# Design review: an antibody Fv against a Bacteroidota CoA-binding protein

Target, a CoA-binding protein from Bacteroidota (possibly a single domain of it): MRESKRTLVIGATPKPERYAYMATEMLHDFGHEVIPYGIKKGAIGEFTILNEWPTDDNFDTITLYINPNIQENFYDRILALKPNRIIFNPGTENLVLTKMAQSQNIVTLEACTLVLLRTNQY

Starting Fv: VH: QVQLVQSGAEVKKPGASVKVSCKAFGYNFTKSTMHWVRQAPGQGLEWVGWIIASNGGTNYAQKFQGRVTMTRDTSISTAYMELSRLRSDDTAVYYCARESLGRLGMDIWGQGTMVTVSS VL: DIQMTQSPSSVSASVGDRVTIACRASESVRFQVNWYQQRPGKAPQLLIYAASDLQSGVPSRFSGSGSGTDFTLTINSLQPEDFATYYCQQSLPTTLTFGGGTKLEIK

Folding the sequences together gives this model.
Amino acid sequence: MRESKRTLVIGATPKPERYAYMATEMLHDFGHEVIPYGIKKGAIGEFTILNEWPTDDNFDTITLYINPNIQENFYDRILALKPNRIIFNPGTENLVLTKMAQSQNIVTLEACTLVLLRTNQY
Amino acid sequence: QVQLVQSGAEVKKPGASVKVSCKAFGYNFTKSTMHWVRQAPGQGLEWVGWIIASNGGTNYAQKFQGRVTMTRDTSISTAYMELSRLRSDDTAVYYCARESLGRLGMDIWGQGTMVTVSS
Amino acid sequence: DIQMTQSPSSVSASVGDRVTIACRASESVRFQVNWYQQRPGKAPQLLIYAASDLQSGVPSRFSGSGSGTDFTLTINSLQPEDFATYYCQQSLPTTLTFGGGTKLEIK
């Protein structure tokens, strides 16, 4: 039995060749509620990209597609959402945010979201 | 250094079984999926299946369902593939290949294990 | 299972040439195609993942493109070490399949 894990995708883009786009589609295909967030306007299939920071704190997972420099602008906001898990996709690894999240008992994982989904490890 | 080291060549008769090992070095074995891919002489690559290193979950290509068993021992960072009821067309080089949780693709391959099935 | 059809099955080319290898999926795999190089007697090596991303250490003369069902691998300015067999591989469903391979031979 697979449980839906409500997921915030940070760094979403309407460009279908980008990993954040692929992850949004694949999360949906695998039965997860997905909210794509980013500065780019547009859509990923049926999902409009959210351009304003979400205020709701019921995300299970935040999956990151923004580099560590950009992440610095989001530390407090990410932690305030109190997710159960933060996934650092390739090129997004960040020891500072990892240590901050771990100190608040948030699980951190350096992994490709697509691999986790395909191998049933999400 | 990251590498996969496989067990040595095997010669088997039809109807027998073979078990190939693949030992991982230089990375966190449990943060990966191990694939098995075979290649008959002069032929292309054929995916056999994968095993999740952390929990032992498997997925096999339909062609091998019922004849292949993949296992692992996390204490020695080793994956295994066992193929039973061997036939001559199972003669191939068998590769293990890692797919890390960190990115797509089988990025580290073992050296291959030749399995010869002859009557 | 999704079938992957490569063309051509072989190609002869000279050092310095540009070569394009095609791969077609029997149904959409979106961008989830990987490319591998296999030199004679060696294990395969990952070249490209997610249709267009180069693996670390792969020369920039290699590029990949495509989405959905049609994919290409392009090698610009062939070098002697590029004469090998190339395989595409889809990874969208939980099972994986390889193309039949394209052997690139020196003319």
């Amino acid at each position: 039995m697979r449980e839906s894990k409500r997921t915030l995708v940070i760094g979403a883009t309407p460009k279908p060749e980008r990993y954040a786009y692929m992850a949004t589609e694949m999360l949906h295909d695998f039965g997860h509620e997905v909210i794509p967030y980013g500065i780019k306007k547009g859509a990923i299939g049926e999902f409009t990209i959210l351009n304003e920071w979400p205020t709701d704190d019921n995300f299970d997972t935040i999956t990151l597609y923004i580099n560590p420099n950009i992440q610095e602008n989001f530390y407090d906001r990410i932690l305030a959402l109190k997710p159960n898990r933060i996934i650092f996709n390739p090129g997004t690894e960040n020891l500072v945010l990892t240590k901050m999240a771990q100190s608040q008992n948030i699980v951190t994982l350096e992994a490709c979201t697509l691999v986790l989904l395909r191998t049933n490890q999400y | 250094q990251v590498q996969l080291v496989q067990s040595g060549a095997e010669v088997k008769k039809p109807g027998a079984s073979v078990k190939v090992s693949c030992k991982a070095f230089g990375y966190n074995f449990t943060k990966s999926t191990m694939h098995w891919v075979r290649q008959a002489p002069g032929q292309g690559l054929e995916w056999v299946g994968w095993i999740i290193a952390s929990n032992g979950g498997t997925n096999y290509a339909q062609k091998f369902q019922g004849r292949v068993t993949m296992t692992r021992d996390t204490s020695i960072s080793t994956a295994y593939m066992e193929l039973s009821r061997l036939r001559s067309d199972d003669t191939a080089v068998y590769y293990c290949a890692r797919e890390s949780l960190g990115r797509l693709g089988m990025d580290i391959w073992g050296q291959g294990t030749m399995v010869t099935v002859s009557s | 299972d999704i079938q992957m059809t490569q063309s051509p099955s072989s190609v002869s080319a000279s050092v310095g040439d540009r070569v394009t290898i095609a791969c077609r999926a029997s149904e959409s795999v979106r961008f989830q195609v990987n490319w591998y190089q296999q030199r004679p007697g060696k294990a395969p090596q990952l070249l490209i993942y997610a249709a267009s991303d180069l693996q670390s250490g792969v020369p920039s003369r290699f590029s990949g493109s495509g989405s959905g069902t049609d994919f290409t691998l392009t090698i610009n300015s062939l070098q002697p070490e590029d004469f090998a067999t190339y395989y595409c591989q889809q990874s969208l469903p939980t099972t994986l399949t390889f193309g039949g391979g394209t052997k690139l031979e020196i003319k």

The site centres on a helical stretch of the target from L114 to T119, flanked by loop residues C112 and Q121, and on a second surface running from P16 to D29. In the starting design, VH covers most of the first region and VL covers the second. Both chains meet target R118.

All structures and outcomes here are computed predictions, and none has been measured. Binder residues carry a VH or VL prefix and are numbered sequentially along each chain. Each variant is compared with its parent, the best design up to that point.

## VH L101K

VH L101, in CDR-H3, rests against target L116 and shares a backbone-to-backbone hydrogen bond with target C112. With lysine here, predicted binding is weaker than the parent's. The variant has no reliable pose, so its contacts cannot be interpreted. A charged side chain is probably costly beside the nonpolar L116, and it may also unsettle the backbone pairing. Leucine stays.

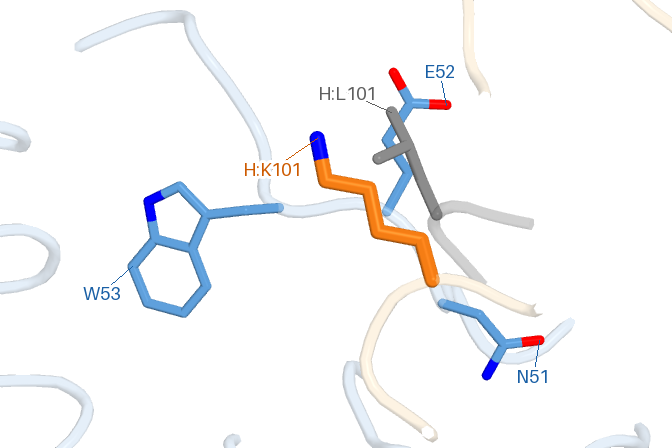
VH L101K, with the parent laid onto the new pose, showing the old side chain in gray, the new one in orange and target N51, E52 and W53 in blue. Throughout, dashed lines are the polar contacts of just the one model drawn; the discussion ignores those that don't recur across predictions.

## VH L104W

Further along CDR-H3, VH L104 lies against the helical target residues L114 and V115. The L104W variant is predicted to bind the target worse and is dropped. No dependable binding arrangement emerges. Tryptophan keeps the position hydrophobic, so the likely problem is fitting its large, rigid ring into the space that leucine occupies.

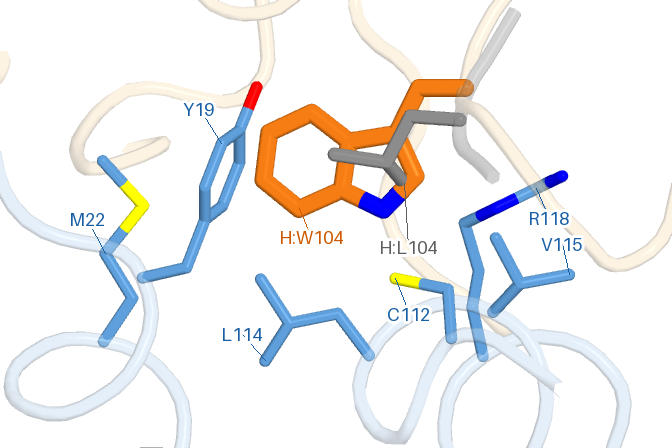
VH L104W among target Y19, M22, C112, L114, V115 and R118.

## VL R30S

VL R30, in CDR-L1, lies along target E25 and forms salt bridges with E25 and D29. Variant R30S shows a loss in computed affinity, so arginine is retained. The variant's placement on the target is uncertain. Serine is short and neutral, and presumably cannot replace a long, positive side chain spanning acids one helical turn apart.

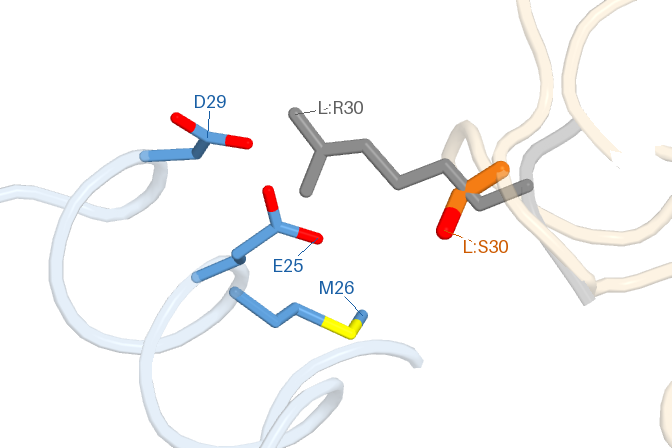
VL R30S beside target E25, M26 and D29.

## VH K31E

This substitution reverses the charge of VH K31, a CDR-H1 residue with no persistent target contact. K31E leaves predicted binding as it is, and the parent is unchanged. Glutamate finds no lasting partner either, which suggests that the position is too peripheral for its charge to matter much.

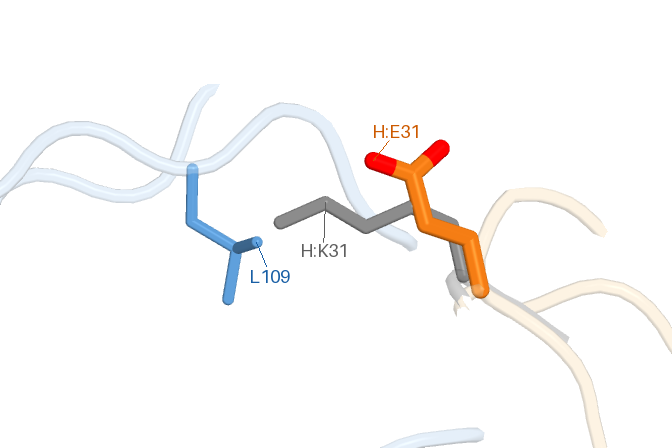
VH K31E with target L109.

## VL F31L

VL F31, in CDR-L1, sits against target loop residues P16 and E17 and helical M22. In the predictions, F31L appears to impair binding, and it is not kept. The modelled complex is too uncertain to assign new contacts. Leucine may cover less of this partly polar patch than the ring does, while offering no polar interaction in return.

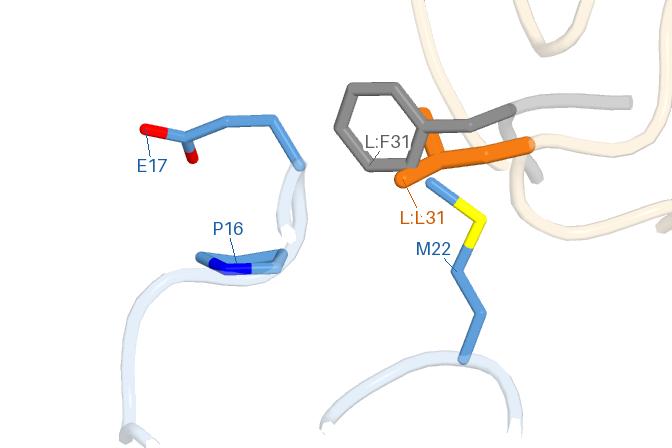
VL F31L near target P16, E17 and M22.

## VH W50A

VH W50, in CDR-H2, presses against target T119. Against the parent, W50A is predicted to be weaker, and tryptophan stays. The variant does not settle into a trustworthy pose. Cutting the indole back to a methyl group probably removes a broad supporting surface at the end of the target helix.

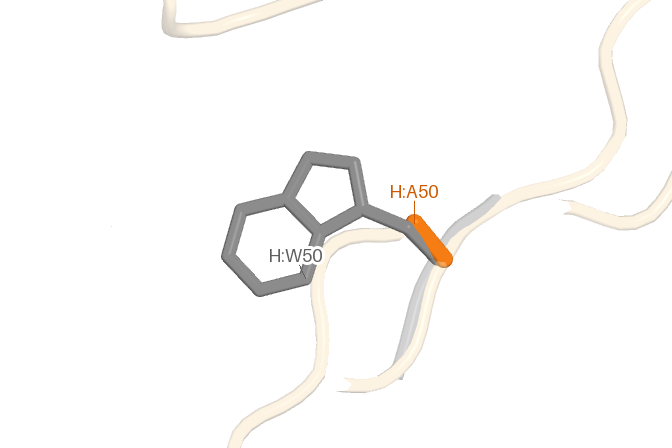
VH W50A, with the parent laid onto the new pose and no target residue close enough to be drawn.

## VH I52V

VH I52, also in CDR-H2, contacts target Q121. The I52V variant is predicted to bind the target far better and becomes the parent. Valine keeps the Q121 contact, while VL T94 now meets target F30 and R118. Removing one carbon while keeping the branched shape may let the whole Fv seat differently, which would explain new contacts on the other chain.

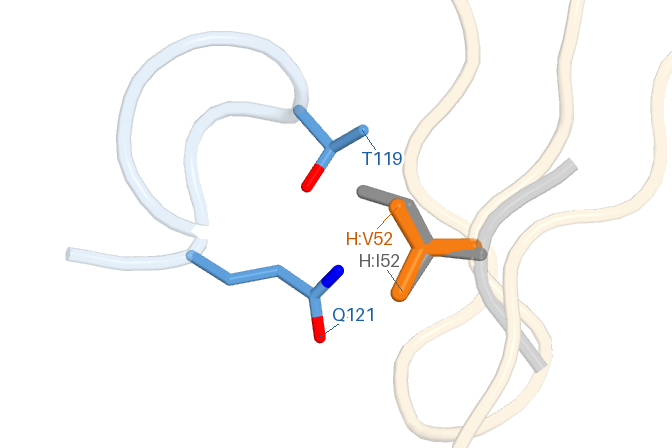
VH I52V beside target T119 and Q121.

## VH S100D

VH S100, in CDR-H3, only grazes target V115. Variant S100D shows essentially no change in computed affinity and is not carried forward. Aspartate makes the same marginal contact. With no salt bridge formed, its added charge seems neither useful nor disruptive.

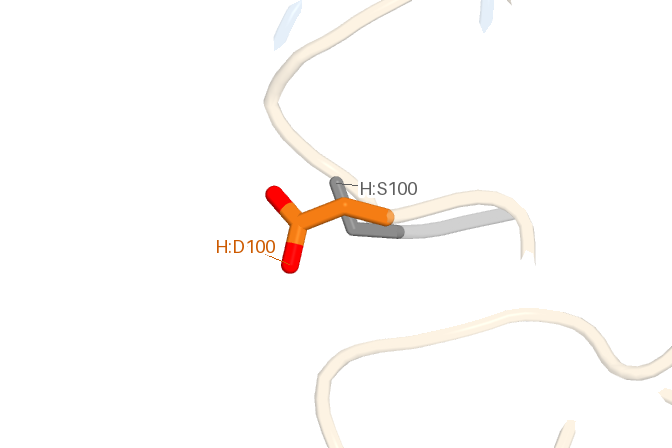
VH S100D, with no target residue near enough to be shown.

## VH G102L

VH G102, in CDR-H3, makes only faint contact with target P90, A111 and C112. Leucine at this position strengthens predicted binding and is adopted. It brushes the same residues and also target E110, while neighbouring VH L101 loses its packing against target A111 and L116. A side chain here may restrict the loop's flexibility or help cover the target strand, but the contacts alone do not explain the gain.

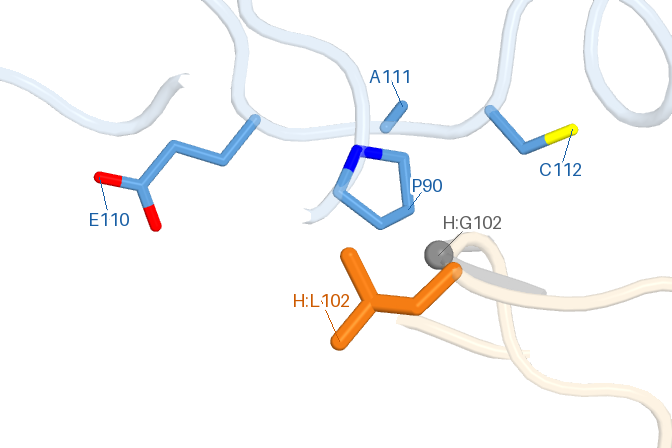
VH G102L with target P90, E110, A111 and C112.

## VL F31R

Here arginine replaces the VL F31 ring that lies against target P16, E17 and M22. F31R appears to improve modelled binding, and this variant becomes the parent. Arginine packs against E17 and M22, and VL A50 gains contact with M22 as well. The arginine's aliphatic stem can plausibly cover the methionine while its positive tip complements E17, although no salt bridge is seen.

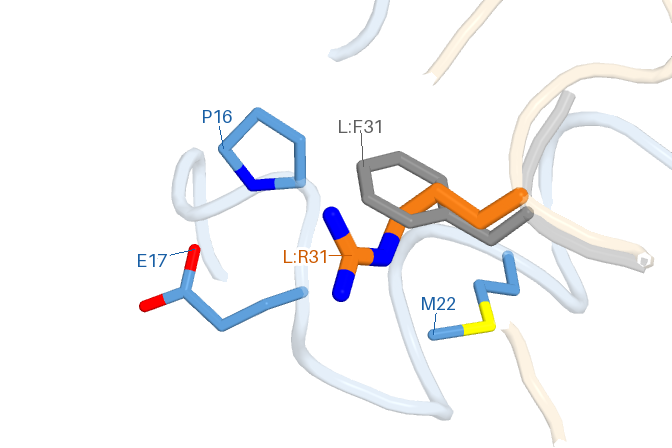
VL F31R alongside target P16, E17 and M22.

## VH R103F

VH R103, in CDR-H3, lightly touches target C112 and V115. Compared with the parent, R103F gives weaker predicted binding and is set aside.

Phenylalanine only skims those residues and target Y19. VH L102 gains packing against target P90, and VH L104 against target M26 and R118. However, the backbone hydrogen bond from VH L101 to target C112 disappears, and target Y19 loses both its contact with VL A50 and its hydrogen bond with VL D53. The extra packing apparently fails to repay these losses.

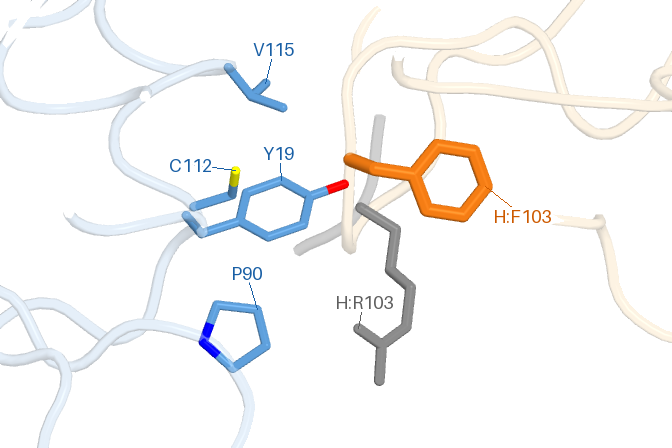
VH R103F among target Y19, P90, C112 and V115.

## VL R30Y

Tyrosine takes the place of VL R30, the salt-bridge partner of target E25 and D29. The R30Y variant is predicted to bind the target far worse, so arginine remains. Tyrosine lies against both acids and hydrogen-bonds to D29, but the salt bridges are gone and VL A50 loses contact with target M22. Together with R30S, this suggests that the position needs positive charge, and that reaching the acids is not enough.

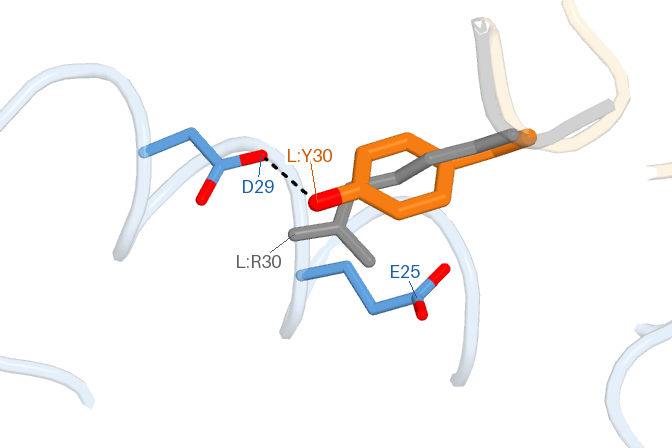
VL R30Y beside target E25 and D29.

## VL L92Q

VL L92, in CDR-L3, rests on target M26. For variant L92Q, computed affinity is about the same, and the parent keeps leucine. Glutamine gives up M26 and just reaches target D29. VL P93 gains packing against target F30, while VL S91 loses its backbone hydrogen bond to target R118. These changes may roughly cancel.

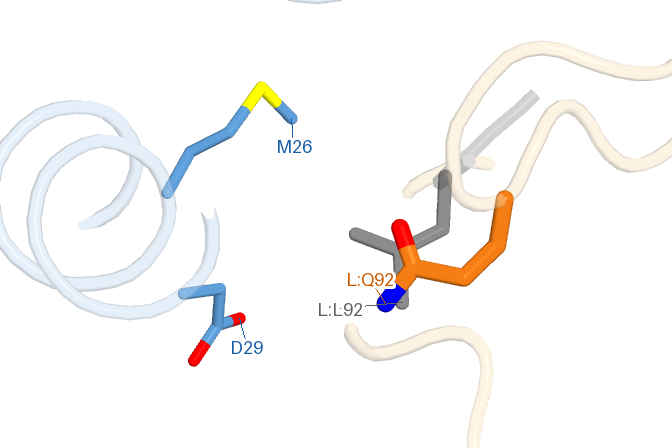
VL L92Q with target M26 and D29.

## VH E99D

VH E99, in CDR-H3, forms a salt bridge with target R118. Shortening it to aspartate weakens predicted binding, and glutamate stays. The bridge survives, but R118 loses its hydrogen bond to the VL S91 backbone, and VH L104 trades contact with target V115 for Y19. The shorter acid probably holds R118 in a geometry that suits the surrounding contacts less well.

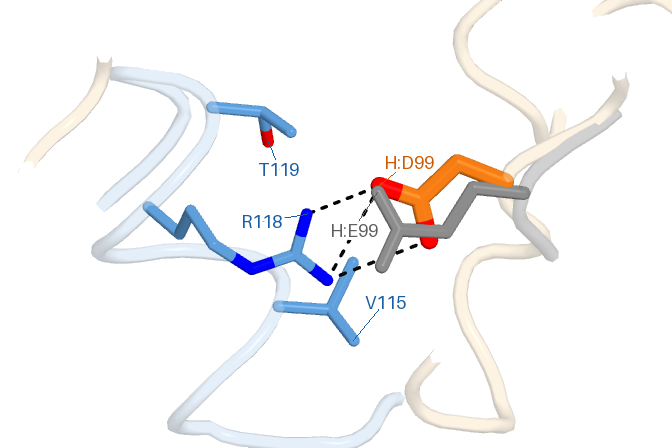
VH E99D near target V115, R118 and T119.

## VL R31M

VL R31, carried forward from F31R, lies against target E17 and M22. R31M appears to impair computed binding and is not adopted. Methionine touches the same residues, so the contacts do not distinguish the two. Charge is the likely difference: arginine is favored over both methionine and phenylalanine beside the acidic E17, and neutral leucine also fares poorly in an earlier parent.

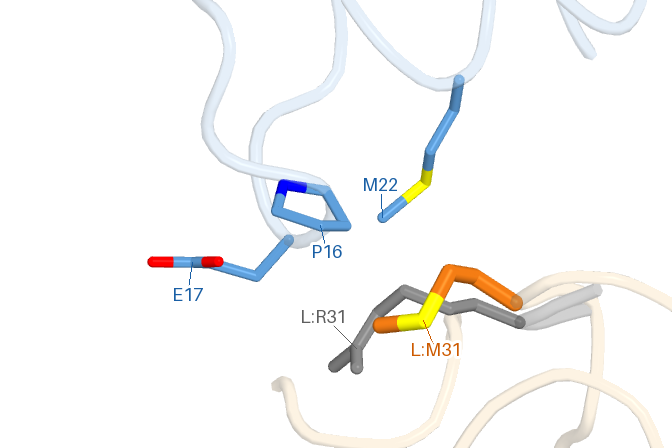
VL R31M with target P16, E17 and M22.

## VL P93K

VL P93, in CDR-L3, has glancing contacts with target F30 and R118. Relative to the parent, P93K gives stronger predicted binding and is kept. Lysine itself only grazes R118. Elsewhere, VH L102 now packs against target E110, and VH L104 loses contact with target V115. Replacing proline may relax the loop, or the charge may suit the acidic surface facing VL, but the contacts establish neither explanation.

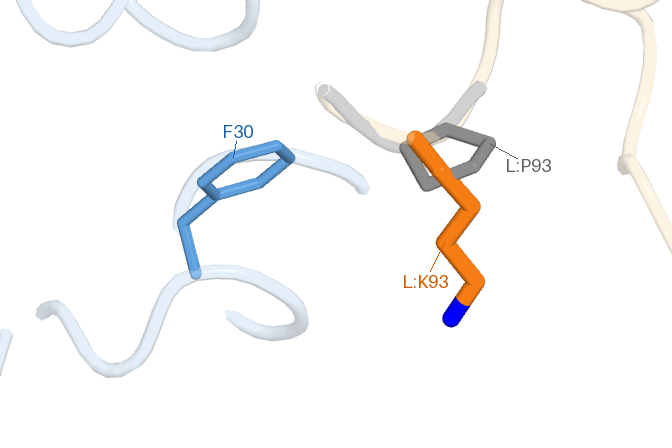
VL P93K with target F30.

## VH I52V + VH G102L + VL F31R + VL P93K

The best design overall combines these substitutions and is predicted to bind far better than the starting Fv.

Final Fv: VH: QVQLVQSGAEVKKPGASVKVSCKAFGYNFTKSTMHWVRQAPGQGLEWVGWIVASNGGTNYAQKFQGRVTMTRDTSISTAYMELSRLRSDDTAVYYCARESLLRLGMDIWGQGTMVTVSS VL: DIQMTQSPSSVSASVGDRVTIACRASESVRRQVNWYQQRPGKAPQLLIYAASDLQSGVPSRFSGSGSGTDFTLTINSLQPEDFATYYCQQSLKTTLTFGGGTKLEIK

Its interface is modelled with confidence. CDR-H3 follows the target from the E110 strand into the helix carrying R118, with VH L101 again resting against target A111 and L116. VH T33, W50 and V52 cover target T119 to Q121. On the other surface, VL R31 meets target P16, E17 and M22, VL Q32 and L92 share target M26, and VL T94 touches target F30 and R118.

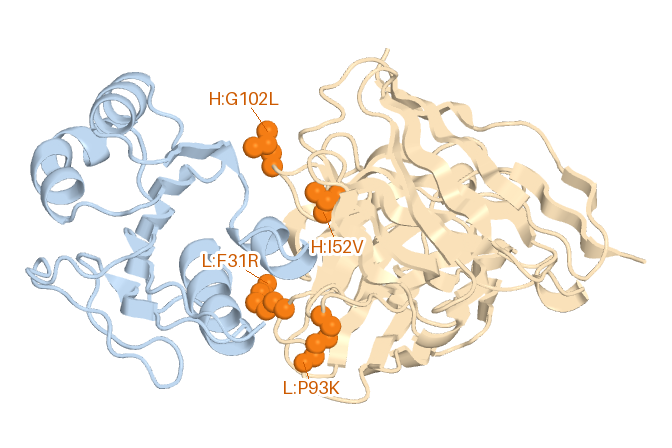
The whole final complex, with the target in pale blue, the binder in pale orange and the side chains that differ from the start as orange spheres.

## What this target wants from a binder

The predictions favor long, positively charged side chains in CDR-L1: arginine at VL 30 for target E25 and D29, and arginine at VL 31 beside target E17 and M22. Target R118 is best served by the full reach of glutamate at VH 99, together with a hydrogen bond to the VL S91 backbone.

The favored nonpolar contacts depend on size. Leucine is preferred at VH 101, 102 and 104, tryptophan at VH 50 against target T119, and the compact valine over isoleucine at VH 52 against target Q121. Lysine is preferred to proline at VL 93, for unclear reasons. VH 31, VH 100 and VL 92 each tolerate the one substitution tried, without benefit.

The predictions argue against neutralizing either CDR-L1 arginine, placing lysine at VH 101, adding tryptophan's bulk at VH 104, or shortening VH 50 or VH 99. They also suggest preserving the hydrogen bonds from VH L101 to target C112 and from VL D53 to target Y19, even when a substitution offers more packing in exchange.